The binder covered a mixed surface on an Immunity protein 35 domain-containing protein from Actinomycetes. Loops presented aromatic and aliphatic side chains alongside exposed backbone, and charged residues lay around them. The binder, a helical miniprotein of 85 residues, met this surface mainly with its third and fourth helices.

Target sequence: MISRDEADRIARDYVAREFPPMEGAEDIVIDDAATIERPYGWLFTCATATYVRTRDPDQGLAGVGPLLILREDGRLIPYTSIYTNEAALREYEQQHGVELG

Starting binder: PHEALLNLVASYFDPGAPPEVQRLADRALEILESGRLDKPSAQRLVSSFIYARSALMRATSDAQRRRIYQEALARYERIEREAAQ

Backbone model:
Amino acid sequence: MISRDEADRIARDYVAREFPPMEGAEDIVIDDAATIERPYGWLFTCATATYVRTRDPDQGLAGVGPLLILREDGRLIPYTSIYTNEAALREYEQQHGVELG
Amino acid sequence: PHEALLNLVASYFDPGAPPEVQRLADRALEILESGRLDKPSAQRLVSSFIYARSALMRATSDAQRRRIYQEALARYERIEREAAQ
Repeated sequence: MISRDEADRIARDYVAREFPPMEGAEDIVIDDAATIERPYGWLFTCATATYVRTRDPDQGLAGVGPLLILREDGRLIPYTSIYTNEAALREYEQQHGVELG
Repeated sequence: PHEALLNLVASYFDPGAPPEVQRLADRALEILESGRLDKPSAQRLVSSFIYARSALMRATSDAQRRRIYQEALARYERIEREAAQ
């Protein structure tokens, strides 16, 4: 079992490794206000630093989907931006029989 | 393989975009179609494409677009290499 602090570290490390600063691009950060907790882990939302600061919907979305970090072992499951947070959780739960058995 | 991810990359077609965007999209589609990536690696690849596209759409010079393009290709190659290990 991992802690929430450890999950935060894993998510931030992933973003830093996979989406390092790029000339012309907005910085990608974790939007802490959007984090969803489940018994099996945490779903983190990626956003541009500008969006987190301003909440302006016209500030471009990150193009990076939610990140699910499992409580049991800290495994990270990335989703693309086609997933809403709810769709990512639903897919995980369906794959593991949580809602449909 | 990875049909939903292929469709997502294809959905970014934009004839007004810098040509580097389509080149990165084509390379991503080629890698996805190879079937060599597992699903998490394929999602990393597509997210890398989308991130690089956003930078290319904002770039203001040919030199900047070439740098972004080369960095994105290097990232694709790293993802492929790590998936093979």

Nothing was tested at the bench: all structures and effects on binding are a model's predictions. Each trial was made on, and compared with, the best design so far, called the template. Edited residues belong to the binder, and the residues they touch belong to the target.

## Trial 1: Gln43His and Ser48Arg

Both edits lay in helix 3, where Gln43 rested against target Pro78, Tyr79 and Thr80, and Ser48 grazed Phe19. The modelled interaction got weaker. No reliable binding geometry emerged to show why.

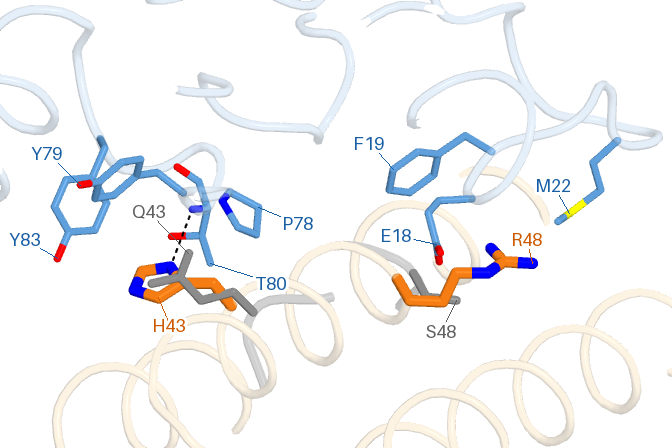
Gln43His and Ser48Arg near target Phe19 and Pro78 to Thr80, with old side chains gray, new ones orange and target residues blue. Only one of the repeated predictions is pictured each time, with dashes for its possible hydrogen bonds; a bond that most other predictions lack is treated as absent in the text.

## Trial 2: Tyr51Trp and Ser54Thr

Tyr51, in helix 3, lay against target Phe19, Met22, Ala25 and Ile28 and hydrogen-bonded to the Pro20 backbone; Ser54 had no lasting partner. The pair was predicted to impair binding. The variant's placement was uncertain, leaving the cause open.

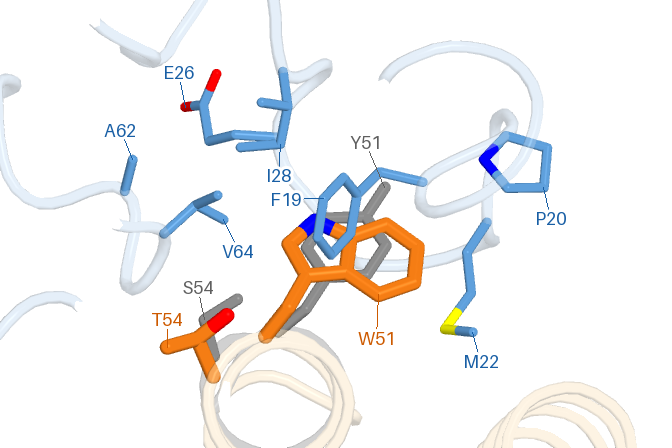
Tyr51Trp and Ser54Thr near target Phe19, Met22 and Ile28.

## Trial 3: Ile68Met and Arg75Val

In helix 4, Ile68 leaned on target Met22, while binder Arg75 skimmed Glu18, Pro20 and Met22. The edits were predicted to destabilize the complex, and gave no dependable structure to interpret.

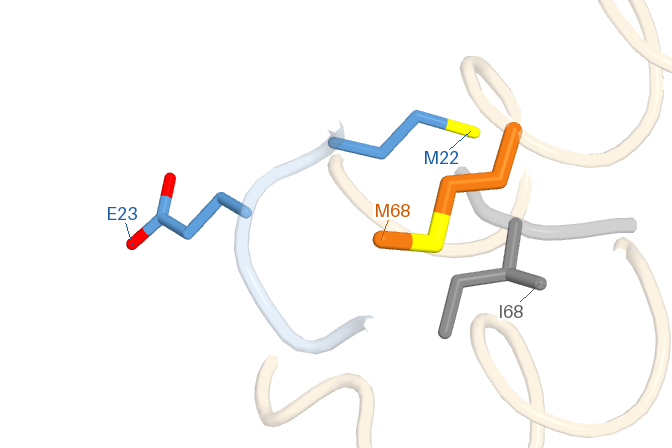
Ile68Met beside target Met22 and Glu23.

## Trial 4: Ala55Phe and Glu82Met

Ala55, in helix 3, fitted against target Met22 and Ala25; Glu82, in helix 4, formed a salt bridge with Arg17. The modelled interaction became much weaker. The docking was unreliable, but a bulky ring may have crowded the loop, and neutral methionine cannot form a salt bridge.

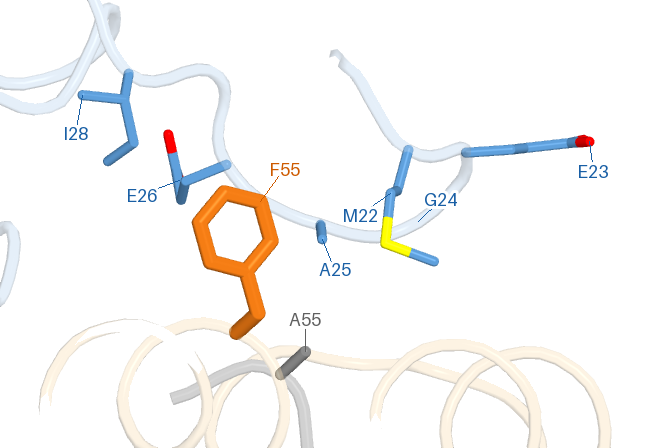
Ala55Phe beside target Met22 and Ala25.

## Trial 5: Leu8Ile and Val46Met

Leu8, in helix 1, touched target Thr80 and Ile82, and Val46, in helix 3, also met Thr80. The changes were predicted to impair binding. Both preserved hydrophobicity, so shape may have mattered, though no trustworthy arrangement supported this.

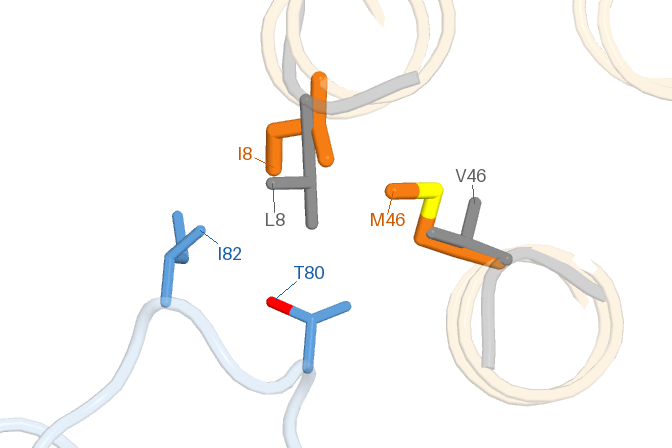
Leu8Ile and Val46Met near target Thr80 and Ile82.

## Trial 6: Arg75Lys and Glu82Met

Binder Arg75 lay at the fringe of target Glu18, Pro20 and Met22, and Glu82 paired with Arg17. A large destabilization was predicted. The binder could not be placed with confidence, but both trials containing Glu82Met had fared very poorly, casting suspicion on that edit without isolating it.

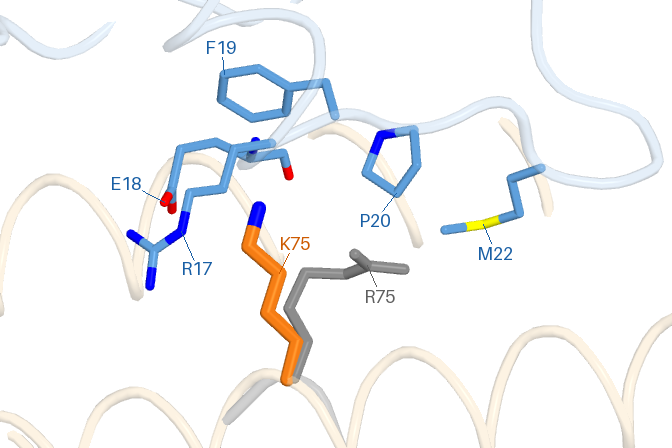
Arg75Lys near target Glu18, Pro20 and Met22, with the variant laid onto the template's pose.

## Trial 7: Ser47Ile and Arg67Asn

Ser47, in helix 3, touched target Phe19; Arg67, in helix 4, made a salt bridge with Glu23. Predicted binding stayed about level, and the template was retained. Ile47 reached Phe19, Val64 and Pro78 to Thr80, but the bridge vanished and binder Gln43 and Ala55 lost some packing. Gains and losses perhaps cancelled.

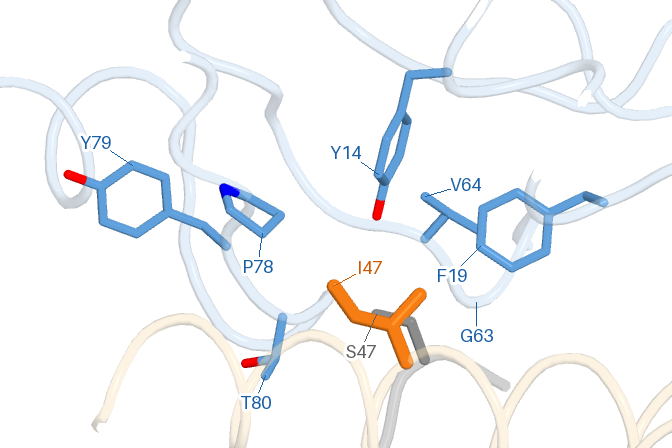
Ser47Ile among target Phe19, Val64 and Tyr79.

## Trial 8: Gln43Asp and Ile68Glu

Gln43 covered target Pro78 to Thr80, and Ile68 lay on Met22. The pair was predicted to impair binding severely. No credible structure resulted, although pressing carboxylates against uncharged surfaces would plausibly cost them water without supplying a countercharge.

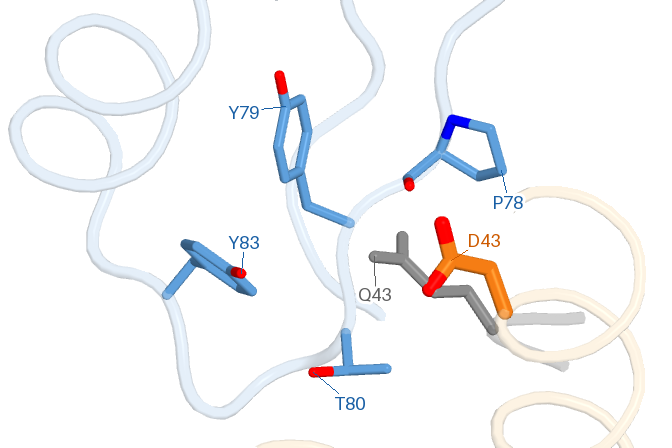
Gln43Asp near target Pro78 to Thr80, with the variant laid onto the template's pose.

## Trial 9: Ser47Asn and Ser54Thr

Ser47 met only target Phe19, and Ser54 had no persistent contact. The modelled interaction got much stronger, and this variant became the template. Asn47 touched Phe19 and Val64 and hydrogen-bonded to the Tyr79 backbone, while binder Gln64 gained a bond to the Glu23 backbone. Thr54 remained unengaged. An amide satisfying exposed backbone was the likelier explanation, though neither edit was tried alone.

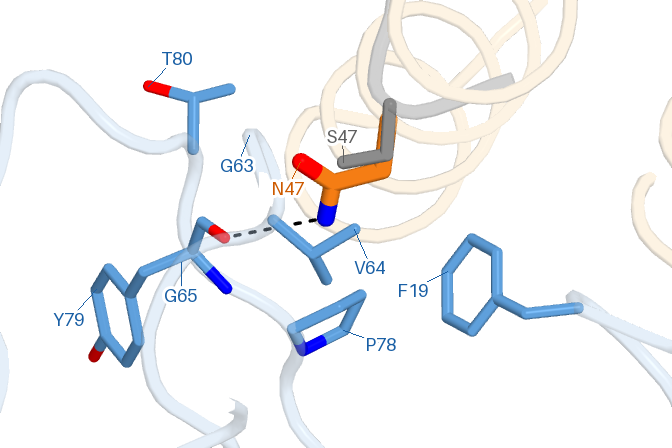
Ser47Asn among target Phe19, Val64 and Tyr79.

## Trial 10: Ser48Arg and Ile50Ala

Ser48 brushed target Phe19, while Ile50, also in helix 3, sat on Gly63. These edits were predicted to destabilize the complex greatly. The geometry was uncertain; alanine may have left a gap over the glycine, or arginine may have fitted poorly.

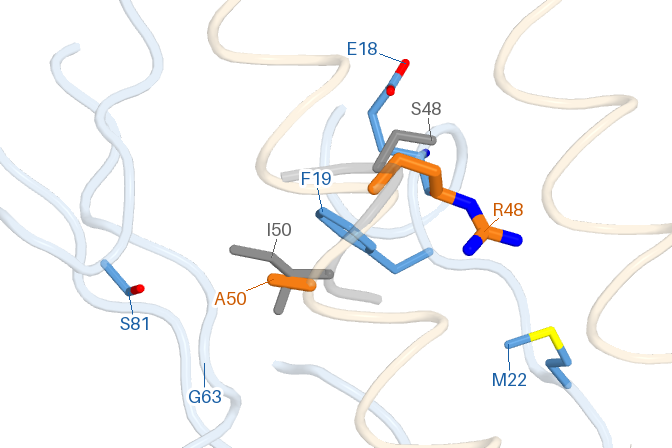
Ser48Arg and Ile50Ala near target Phe19 and Gly63.

## Trial 11: Gln43His and Ser48Arg

This pair returned on the newer template, with Gln43 against target Pro78 to Thr80 and Ser48 just reaching Phe19. The modelled interaction weakened sharply. His43 added Tyr83 and a bond to the Thr80 backbone, whereas Arg48 made only glancing contacts and binder Asn47 left Phe19. Arg48, present in three unfavorable trials, may have disturbed its neighbor's packing.

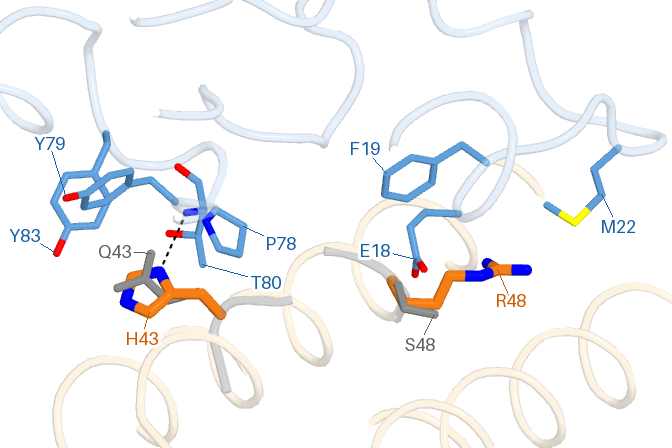
Gln43His and Ser48Arg near target Phe19, Thr80 and Tyr83.

## Trial 12: Lys39Arg and Tyr51Trp

Lys39, in helix 3, formed a salt bridge with target Glu91. Tyr51 lay in the hydrophobic patch around Met22, bonding to the Phe19 and Pro20 backbone. A large impairment of binding was predicted. Arg39 kept the bridge and added a hydrogen bond to Tyr83; Trp51 kept the packing but lost the backbone bonds. These changes did not establish which edit was responsible.

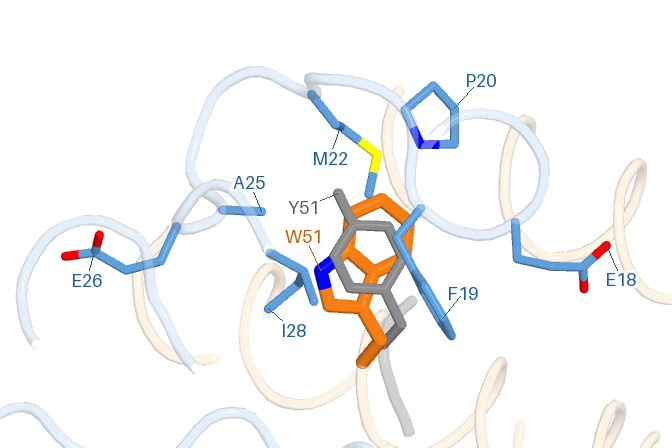
Tyr51Trp among target Phe19, Pro20, Met22 and Ile28.

## Trial 13: Lys39Arg and Pro40Asp

Lys39 paired with target Glu91, and neighboring Pro40 scarcely reached Pro78. The modelled interaction got weaker. Yet Arg39 again engaged Glu91 and Tyr83, and Asp40 touched Pro78 and formed a salt bridge with target Arg75. The added contacts did not explain the loss.

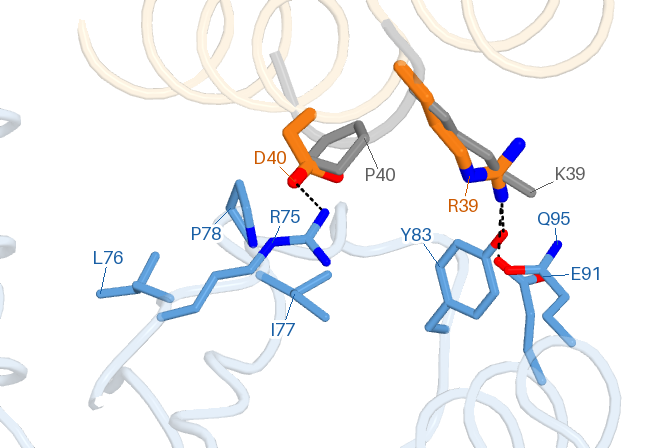
Lys39Arg and Pro40Asp near target Arg75, Pro78, Tyr83 and Glu91.

## Trial 14: Val46Ile and Arg67His

Val46 rested on target Thr80, while Arg67 by now only grazed Glu23. The pair was predicted to improve binding and was carried forward. Ile46 stayed on Thr80, His67 had no stable partner, and binder Asn47 gained a bond to the Gly65 backbone. An extra methylene may have tightened the fit, though the edits were not separated.

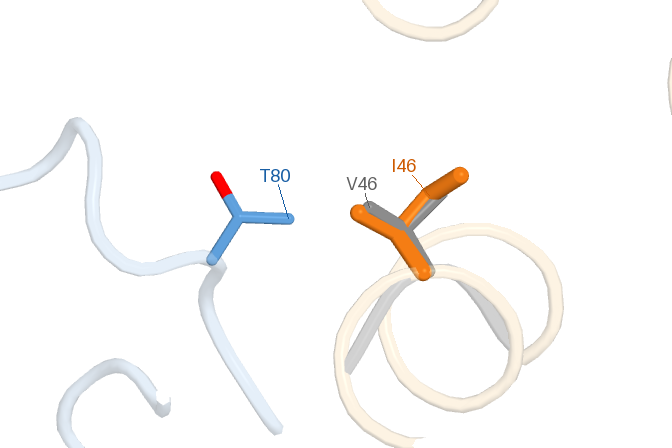
Val46Ile against target Thr80.

## Trial 15: Arg58Asn and Glu82Asp

Arg58, in helix 3, touched target Gly24 and formed a salt bridge with Glu26; Glu82 paired with Arg17. The modelled interaction was essentially unchanged, so the template stood. The shorter side chains lost both bridges, with Asn58 still touching Gly24. These charge pairs may have contributed little, so the lost bridge alone seemed insufficient to explain the Glu82Met trials.

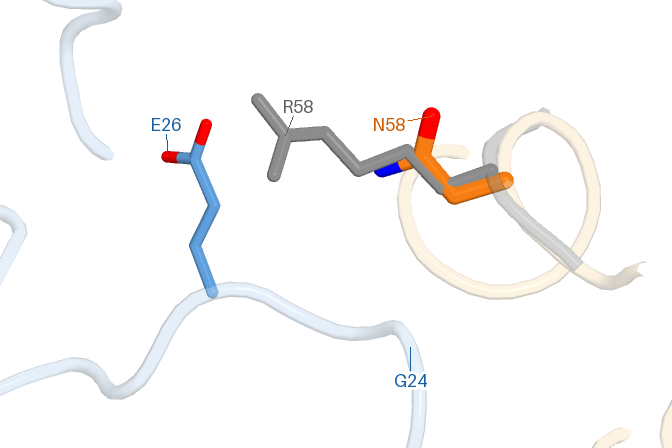
Arg58Asn near target Gly24 and Glu26.

## Trial 16: Gln43His and Tyr51Trp

Gln43 bonded to the target's Pro78 backbone and touched Tyr79 and Thr80. Tyr51 contacted Phe19, Met22 and Ile28 and bonded to the Pro20 backbone. Together the edits were predicted to stabilize the complex, and both entered the template. His43 kept its bond and added packing with Pro78 and Tyr83; Trp51 traded its bond for packing with Pro20. Broader ring contact may have helped, but both edits had appeared in unfavorable pairs, so their value probably depended on accompanying residues.

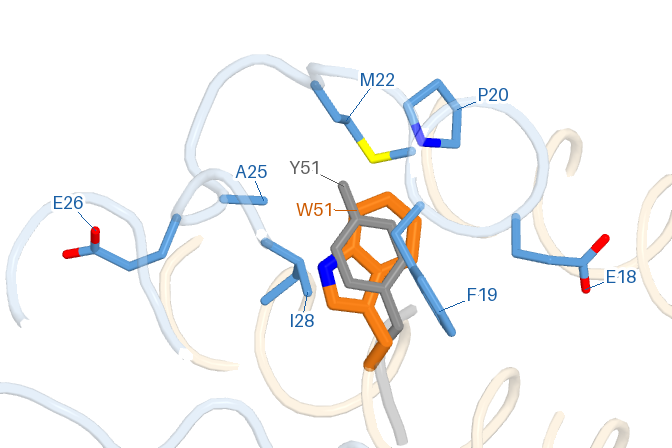
Tyr51Trp against target Phe19, Pro20, Met22 and Ile28.

## Trial 17: Pro40Asp and Ile46Val

Pro40 skimmed target Ile77 and Pro78, and Ile46 lay on Thr80. Predicted binding was greatly impaired. Asp40 again paired with target Arg75, and Val46 still reached Thr80. Losing proline's rigidity or isoleucine's bulk may have outweighed the new bridge.

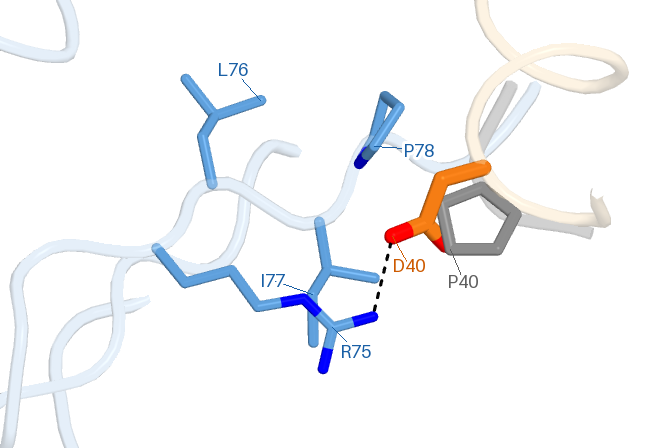
Pro40Asp near target Arg75 and Pro78.

## Trial 18: Leu8Ile and Arg58Val

Leu8 spanned target Thr80 and Ile82, and Arg58 paired with Glu26. The modelled interaction became far weaker. Ile8 lost Thr80, Val58 only brushed Gly24, and binder Trp51 lost Pro20. Since the Glu26 bridge had seemed dispensable in trial 15, poorer packing was the more plausible cause.

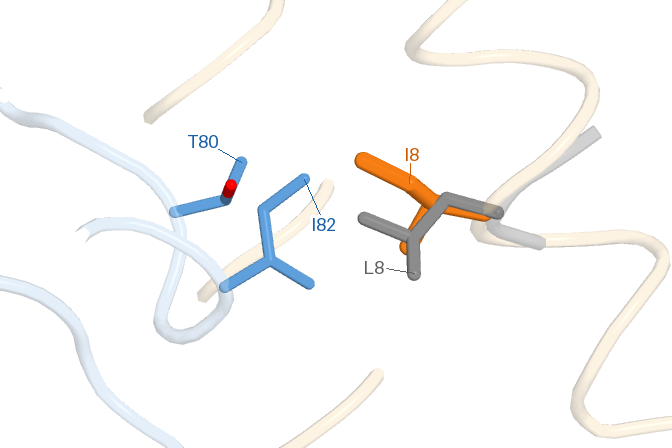
Leu8Ile beside target Thr80 and Ile82.

## The resulting design

The best design came from trial 16 and carried Gln43His, Val46Ile, Ser47Asn, Tyr51Trp, Ser54Thr and Arg67His. Its interface was modelled with confidence, and its predicted binding was much stronger than the starting binder's.

Final binder: PHEALLNLVASYFDPGAPPEVQRLADRALEILESGRLDKPSAHRLINSFIWARTALMRATSDAQRRHIYQEALARYERIEREAAQ

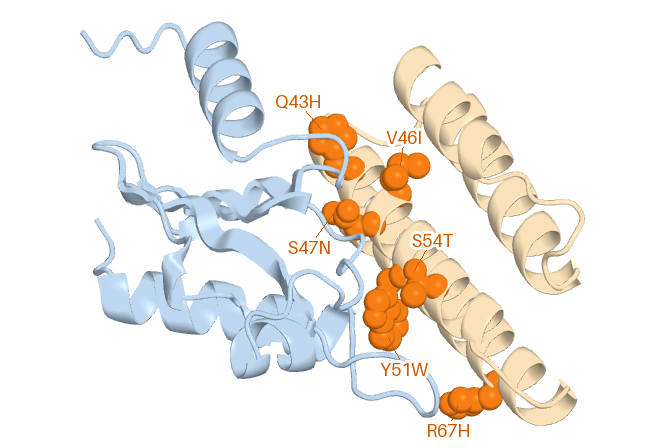
The final complex, with the target pale blue, the binder pale orange and side chains differing from the start as orange spheres.

## What the target wants

The predictions favored close packing and backbone hydrogen bonds, supplied chiefly by helix 3. At the center, they favored a small amide at binder position 47, bonding to the target's Gly65 and Tyr79 backbone. On one side, an aromatic ring at 51 and Ile68 covered the hydrophobic patch around target Met22. On the other, binder His43, Ile46 and Leu8 enclosed target Thr80, while binder Ile50 covered Gly63. Histidine at 43 and tryptophan at 51 were favored only together, on the later template.

Around the edge, binder Lys39, Arg44, Arg58 and Glu82 paired with target Glu91, Glu18, Glu26 and Arg17 respectively, but adding salt bridges brought no predicted gain. With the caution that all edits came in pairs, the predictions argued against binder Arg39, Asp40, Arg48, Ile8 and Met82, and against acids at 43 and 68, alanine at 50 or a bulky ring at 55.